User: The target is a GIY-YIG nuclease family protein from the Terrabacteria group.

Target sequence: MKGRVRGMEELLEKVNKLPEEPGVYLFKDDAGQVLYVGKAVSLRHRVRSYFQGSQSPKVLALLEKARDLAYIVTANEVEALVLEANLIKQHRPRYNVVLKDDKTYPY

Starting nanobody sequence: QVQLVETGGGLVQAGGSLRLSCAASGNISDFISMGWYRQAPGKQRELVAAIYSGGLTYYADSVQGRFTISRDNAKNAVYLQMNSLTPEDTAVYFCNAKRFSGGNRAEVEDYWGQGTQVTVSS

Predicted complex (target, then binder):
Amino acid sequence: MKGRVRGMEELLEKVNKLPEEPGVYLFKDDAGQVLYVGKAVSLRHRVRSYFQGSQSPKVLALLEKARDLAYIVTANEVEALVLEANLIKQHRPRYNVVLKDDKTYPY
Amino acid sequence: QVQLVETGGGLVQAGGSLRLSCAASGNISDFISMGWYRQAPGKQRELVAAIYSGGLTYYADSVQGRFTISRDNAKNAVYLQMNSLTPEDTAVYFCNAKRFSGGNRAEVEDYWGQGTQVTVSS
């Protein structure tokens, strides 16, 4: 038996516990694969925005697959920018390519 | 469990150089970053430099061009070469490492060394 949480309700619980700190967040699928890496001035506010209001079809596709969330608090926004770039280089997440080309990211 | 051990601190004259070393023992697979923070008396701890798992680096503005962070993957160690030191660099320097926990990488673990004193005299 695994300890991995599945379902949207448990993902939203993790989102609600995010700190109001700068950092980087990673959406993951049910197998632990990194789907998307983003950066934030406030992790809580930024990540919650994915679940509020209308979203583009590409963002909805990401959210349909997302089952888990990881995050790293950074010292500041500049560190968040560098760490985001590093993690995108390392993981090459599918939705960073897809969403970047669309340019319809939630605010 | 990961332990971080800093070496290389000490007293140096302004304009001089020091090299700090931080070796990680224990399970360091899945490291996100290793880096150096510093804390001067009466100030908050600040990030000085970091090196990330993919090789990118970060430097605080106050040390850009004077400090160089590097990593030795074979030894699981990170180094901070500190050149052109000034009394404003006087602080306790702490090694930090971040890694994902477990096989799913759902949680981030944060490890700290005990710190090493760097004193730059004028």

Reply: The structures and binding effects discussed here are model predictions, so experiments might show something different.

User: With each chain numbered sequentially, what does S53P do in the nanobody?

Reply: Ser53, in CDR2, hydrogen-bonds to the target's Asn86 and Gln90. The mutant is predicted to bind far worse, so the starting design remains the parent sequence. It has no reliable placement on the target. Proline lacks serine's hydroxyl and constrains the backbone, and either could be responsible.

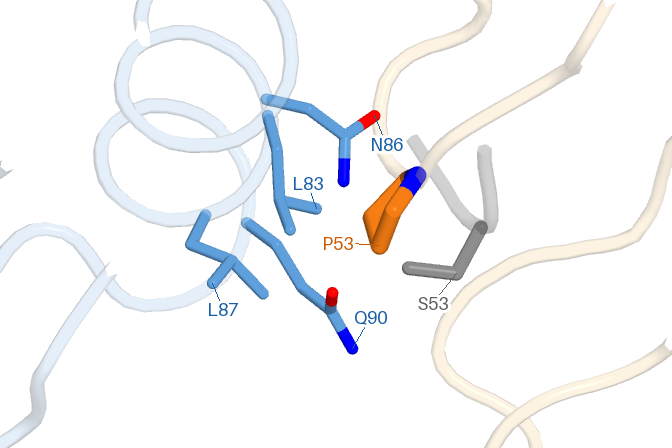
S53P overlaid on the parent's pose near target Asn86 and Gln90, with the old side chain gray, the new one orange and target residues blue. Only one of the repeated predictions is pictured each time, with dashes for its possible hydrogen bonds; a bond that most other predictions lack is treated as absent in the text.

User: What about I32V in CDR1?

Reply: The binder's Ile32 rests against target Ile72. With valine the design ranks higher and becomes the parent sequence. Val32 still meets Ile72, but the pose shifts: binder Tyr52 now packs against target Glu79, and binder Phe100 reaches target Tyr71 and Leu87. The smaller side chain may let the nanobody settle differently.

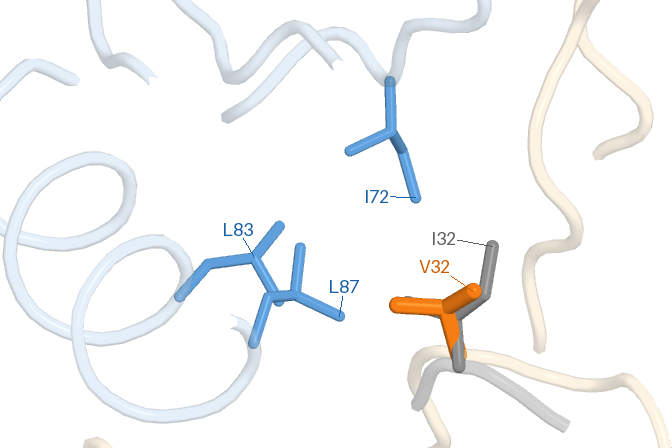
I32V beside target Ile72, Leu83 and Leu87.

User: How does N104D fare?

Reply: Asn104, in CDR3, only grazes the target's Asp68. The mutation is predicted to be harmless but brings no gain, and it is not kept. Asp104 makes no lasting contact with the target, which may be why the added charge matters so little.

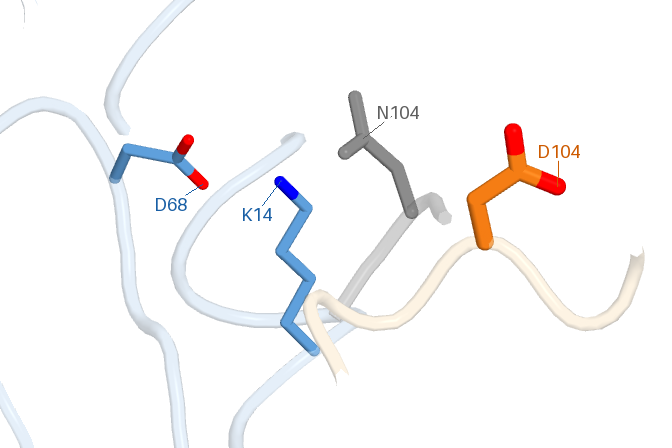
N104D with target Lys14 and Asp68.

User: What does S53P do with Val32 in place?

Reply: In this parent sequence, Ser53 hydrogen-bonds to target Gln90. The mutant ranks far lower, so serine stays. The nanobody adopts a different pose, with Pro53 against target Phe51, which suggests that proline is a poor fit for the original arrangement of CDR2.

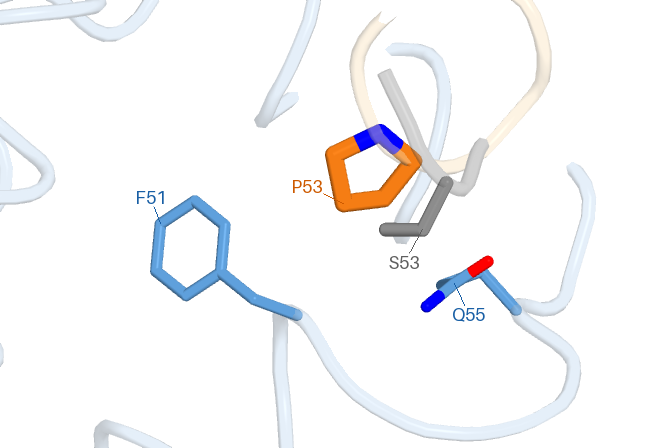
S53P near target Phe51 and Gln55, with the parent overlaid on the mutant's pose.

User: And F100W in CDR3?

Reply: The binder's Phe100 lies against target Leu26, Ala70, Tyr71, Ile72 and Leu87. The modelled interaction gets stronger with tryptophan, and the mutation is carried forward. Trp100 covers Leu26, Ala70 and Ile72, a hydrophobic patch on the target's strands that plausibly suits a broader ring. The backbones of binder Asn104 and Arg105 also gain hydrogen bonds to target Lys28. In exchange, binder Ser101 loses its contacts with target Tyr71, and binder Leu56 its backbone bond to target Asn86.

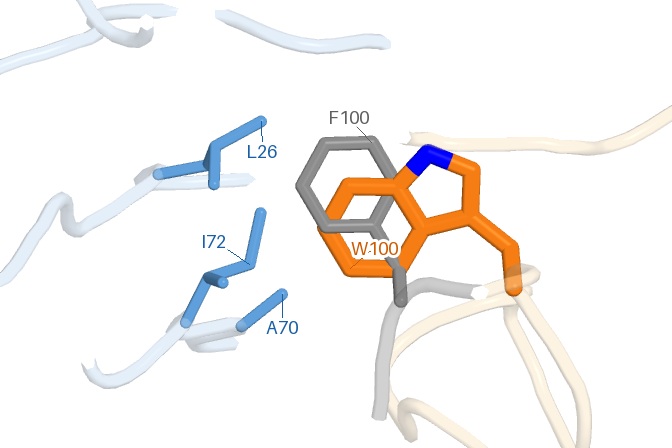
F100W at target Leu26, Ala70 and Ile72, with the parent overlaid on the mutant's pose.

User: What happens with Y58N?

Reply: Tyr58, in CDR2, hydrogen-bonds to target Asn76 and leans on Val78 and Glu79. Asparagine is predicted to be very harmful and is dropped. No dependable pose emerges. Although asparagine can form hydrogen bonds, it is probably too short to replace tyrosine's reach and packing surface.

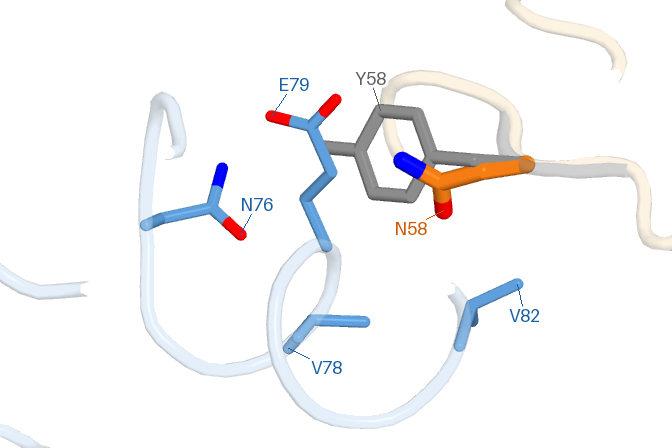
Y58N overlaid on the parent's pose beside target Asn76, Val78 and Glu79.

User: And Y58H at the same position?

Reply: This replaces the same tyrosine, with its contacts to target Asn76, Val78 and Glu79. The mutant ranks far below the parent sequence, so Tyr58 remains. Its position on the target is uncertain. Histidine is aromatic, but its smaller, more polar ring appears to be an inadequate substitute.

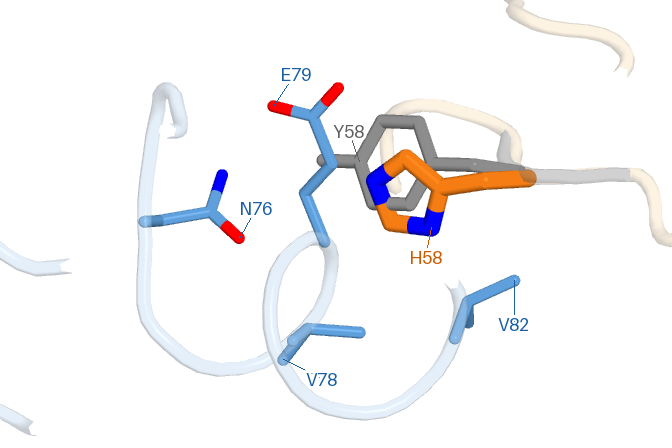
Y58H overlaid on the parent's pose near target Asn76, Val78 and Glu79.

User: How does L56P compare?

Reply: Leu56, in CDR2, sits against Ala85 and Asn86 on a target helix. The modelled interaction gets much weaker, and leucine is retained. The mutant cannot be placed with confidence. Proline may both reduce the packing and distort the turn that holds neighboring binder residues against Asn86.

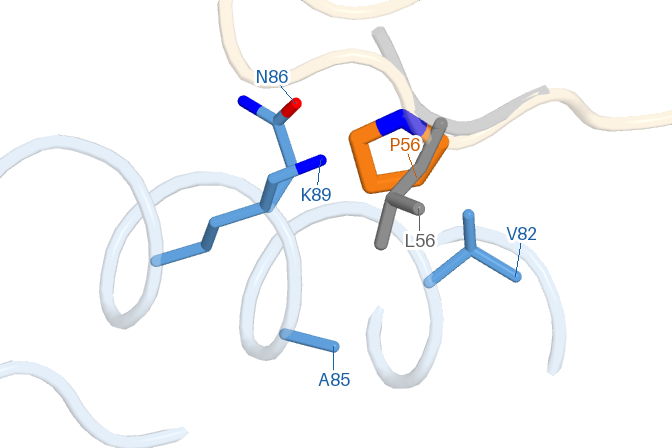
L56P overlaid on the parent's pose by target Val82, Ala85, Asn86 and Lys89.

User: What does S53P give now that the parent sequence has Trp100?

Reply: Here Ser53 hydrogen-bonds to target Asn86 and Gln90. Once again the mutant is predicted to bind far worse and is set aside. It has no convincing pose, so the change in CDR3 apparently cannot make up for this disturbance of CDR2.

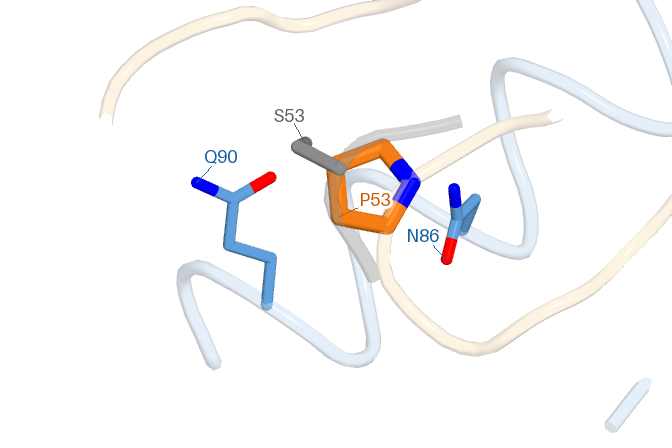
S53P with target Asn86 and Gln90.

User: What about its neighbor, with G54S?

Reply: The backbone of binder Gly54 hydrogen-bonds to target Asn86 and Lys89. Serine ranks lower, so glycine stays. Ser54 bonds to Asn86 through backbone and side chain and packs against Asn86 and Lys89, but the bond to Lys89 is gone. Binder Gly55 loses its backbone bond to Asn86 while Ser53 gains one, and binder Val108 meets target Ile72. The added side chain seems to rearrange a closely fitted turn, at a cost the new contacts do not repay.

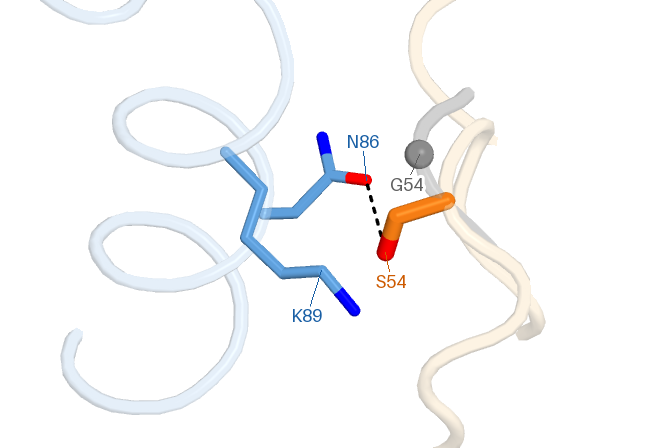
G54S beside target Asn86 and Lys89.

User: What is the effect of S53D?

Reply: Aspartate replaces the serine that bonds to target Asn86 and Gln90. It is predicted to be very harmful, leaving the parent sequence unchanged. There is no trustworthy pose to inspect, but a larger, charged group may fit poorly where a small neutral hydroxyl meets these amides.

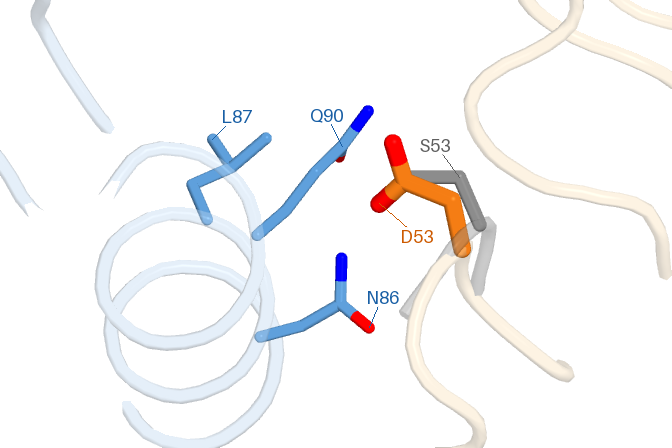
S53D overlaid on the parent's pose near target Asn86, Leu87 and Gln90.

User: And L56W?

Reply: Binder Leu56 contacts target Ala85 and Asn86. With tryptophan the design ranks far lower and is not taken forward. No clear binding mode is found. The bulky ring probably lacks room against the helix, so hydrophobicity alone seems insufficient here.

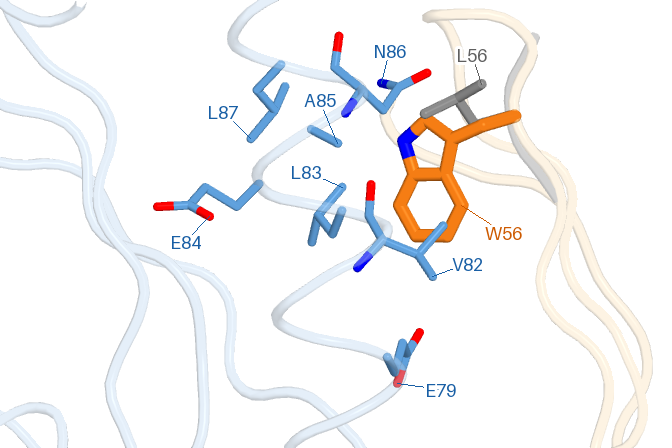
L56W overlaid on the parent's pose by target Val82, Ala85 and Asn86.

User: How does S53K turn out?

Reply: The parent's Ser53 still bonds to target Asn86 and Gln90. Lysine makes the modelled interaction much weaker and is discarded. This mutant also lacks a reliable pose. Since proline and both charges fare badly, the position likely needs something small, neutral and able to hydrogen-bond.

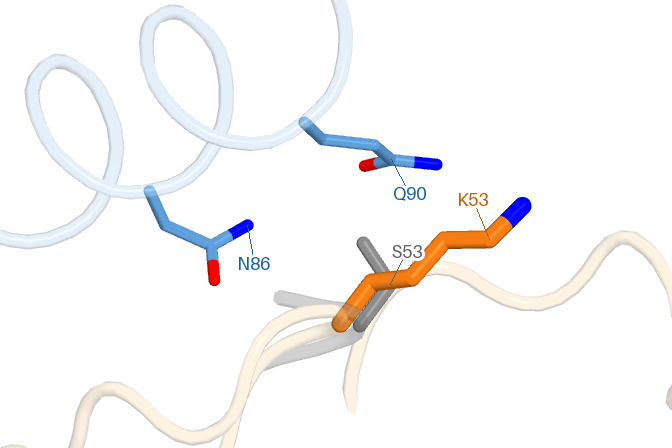
S53K next to target Asn86 and Gln90.

User: What does A106S do?

Reply: Ala106, in CDR3, lightly brushes target Lys14, Lys28 and the stretch from Asp68 to Tyr71. The mutant is predicted to bind better and becomes the parent sequence. Ser106 hydrogen-bonds to target Lys28 and Asp68. Its hydroxyl probably turns loose proximity to these charged residues into specific contacts while adding little bulk.

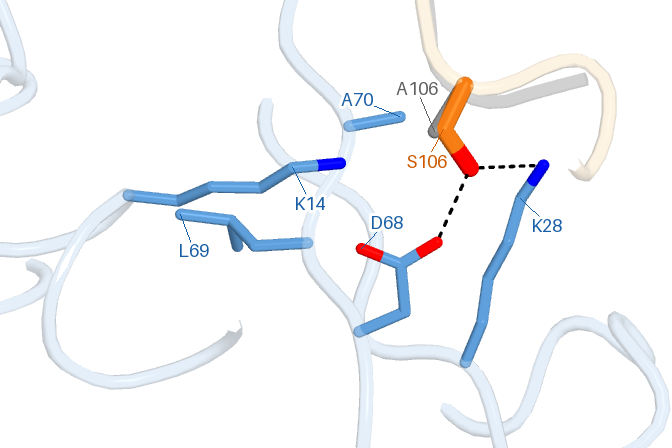
A106S among target Lys14, Lys28, Asp68, Leu69 and Ala70.

User: How does Y58H behave alongside Ser106?

Reply: Binder Tyr58 still bonds to target Asn76 and lies against Val78 and Glu79. Histidine ranks lower, so tyrosine is kept. This time there is a defined pose: His58 packs against target Val78, Glu79 and Val82, and binder Leu56 also reaches Val82. The bond to Asn76 is missing, which suggests that tyrosine's hydroxyl matters as well as its ring.

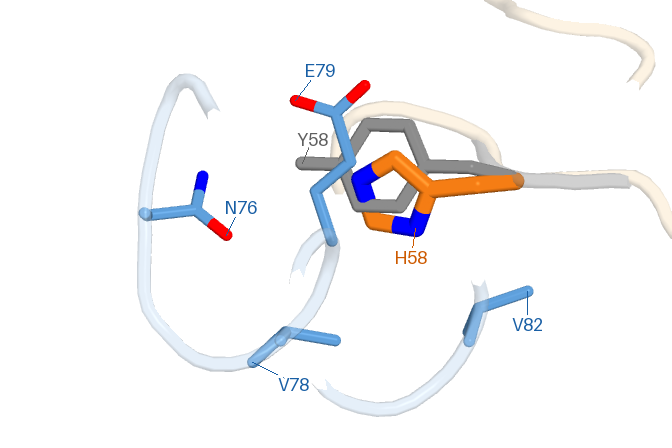
Y58H with target Asn76, Val78, Glu79 and Val82.

User: What about G102P?

Reply: Gly102, in CDR3, has no persistent contact with the target. The mutant ranks about level with the parent sequence and is not adopted. Pro102 also stays clear of the target, which may explain why proline is tolerated here. Binder Asn104 loses its hydrogen bonds to target Lys28 and Asp68, so those may contribute little.

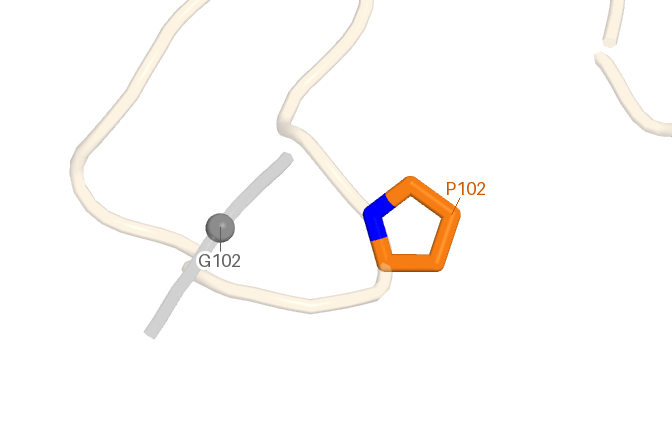
G102P with the parent overlaid on the mutant's pose and no target residue near enough to draw.

User: What if V32I restores the original CDR1 residue?

Reply: Binder Val32 rests on target Ile72. The modelled interaction is essentially unchanged, and valine stays. Ile32 touches the same target residue. Valine's earlier advantage therefore seems to depend on the surrounding sequence, which now includes Trp100 and Ser106. The contacts do not show why.

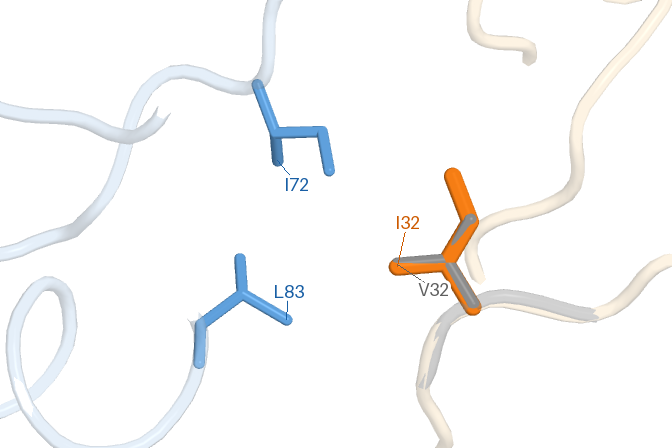
V32I beside target Ile72 and Leu83.

User: And G55S in CDR2?

Reply: Binder Gly55 hydrogen-bonds through its backbone to target Asn86. The mutation is predicted to be harmless, with no advantage, so the parent sequence stands. Ser55 keeps that backbone bond, which likely explains why either residue serves.

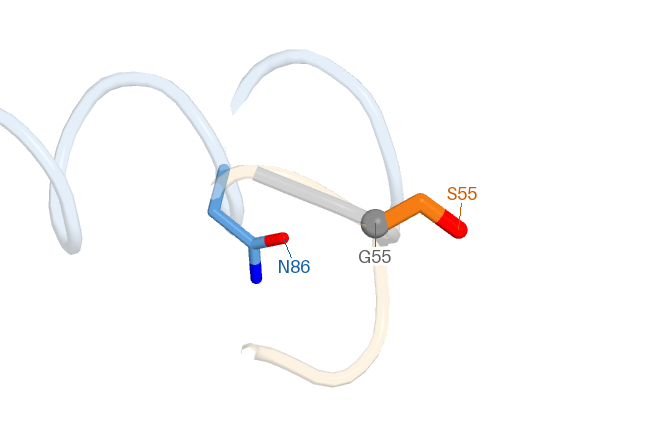
G55S next to target Asn86.

User: Which design is best overall?

Reply: The nanobody carrying I32V/F100W/A106S ranks far higher than the starting design, and its interface is predicted with confidence.

Final sequence: QVQLVETGGGLVQAGGSLRLSCAASGNISDFVSMGWYRQAPGKQRELVAAIYSGGLTYYADSVQGRFTISRDNAKNAVYLQMNSLTPEDTAVYFCNAKRWSGGNRSEVEDYWGQGTQVTVSS

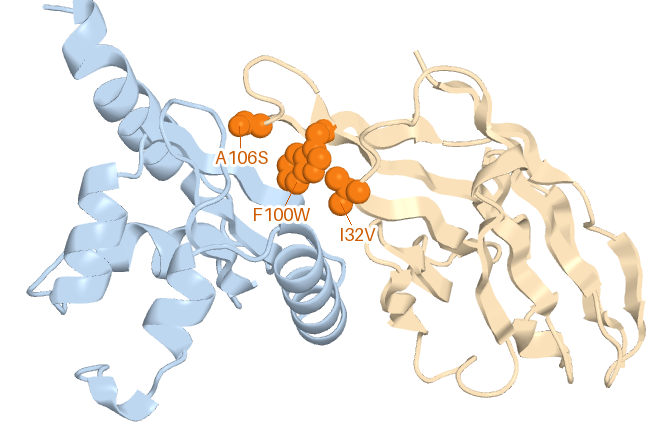
The whole final complex, with the target pale blue, the binder pale orange and the side chains changed by I32V/F100W/A106S as orange spheres.

User: What does this target want from a binder?

Reply: The predictions favor a CDR2 closely fitted to the target helix running from Val78 to Gln90. That means a small, neutral hydrogen-bonding serine at binder position 53 for target Asn86 and Gln90, glycine at 54 for backbone bonds to Asn86 and Lys89, a medium-sized leucine at 56, and tyrosine at 58 to reach target Asn76 while packing against the helix. Binder Tyr52 and framework Leu47 also contact this region, though no mutant tests them.

In CDR3, the predictions favor a large aromatic, Trp100, over target Leu26, Ala70 and Ile72, and a small hydroxyl side chain, Ser106, beside target Lys28 and Asp68. With those present, binder position 32 accepts valine or isoleucine against target Ile72. The binder mutations G55S, G102P and N104D appear tolerated but offer no gain.

The changes to avoid, on these predictions, lie in the binder's CDR2: proline at 53 or 56, either charge at 53, even serine at 54, a bulky ring at 56, and shorter replacements for Tyr58.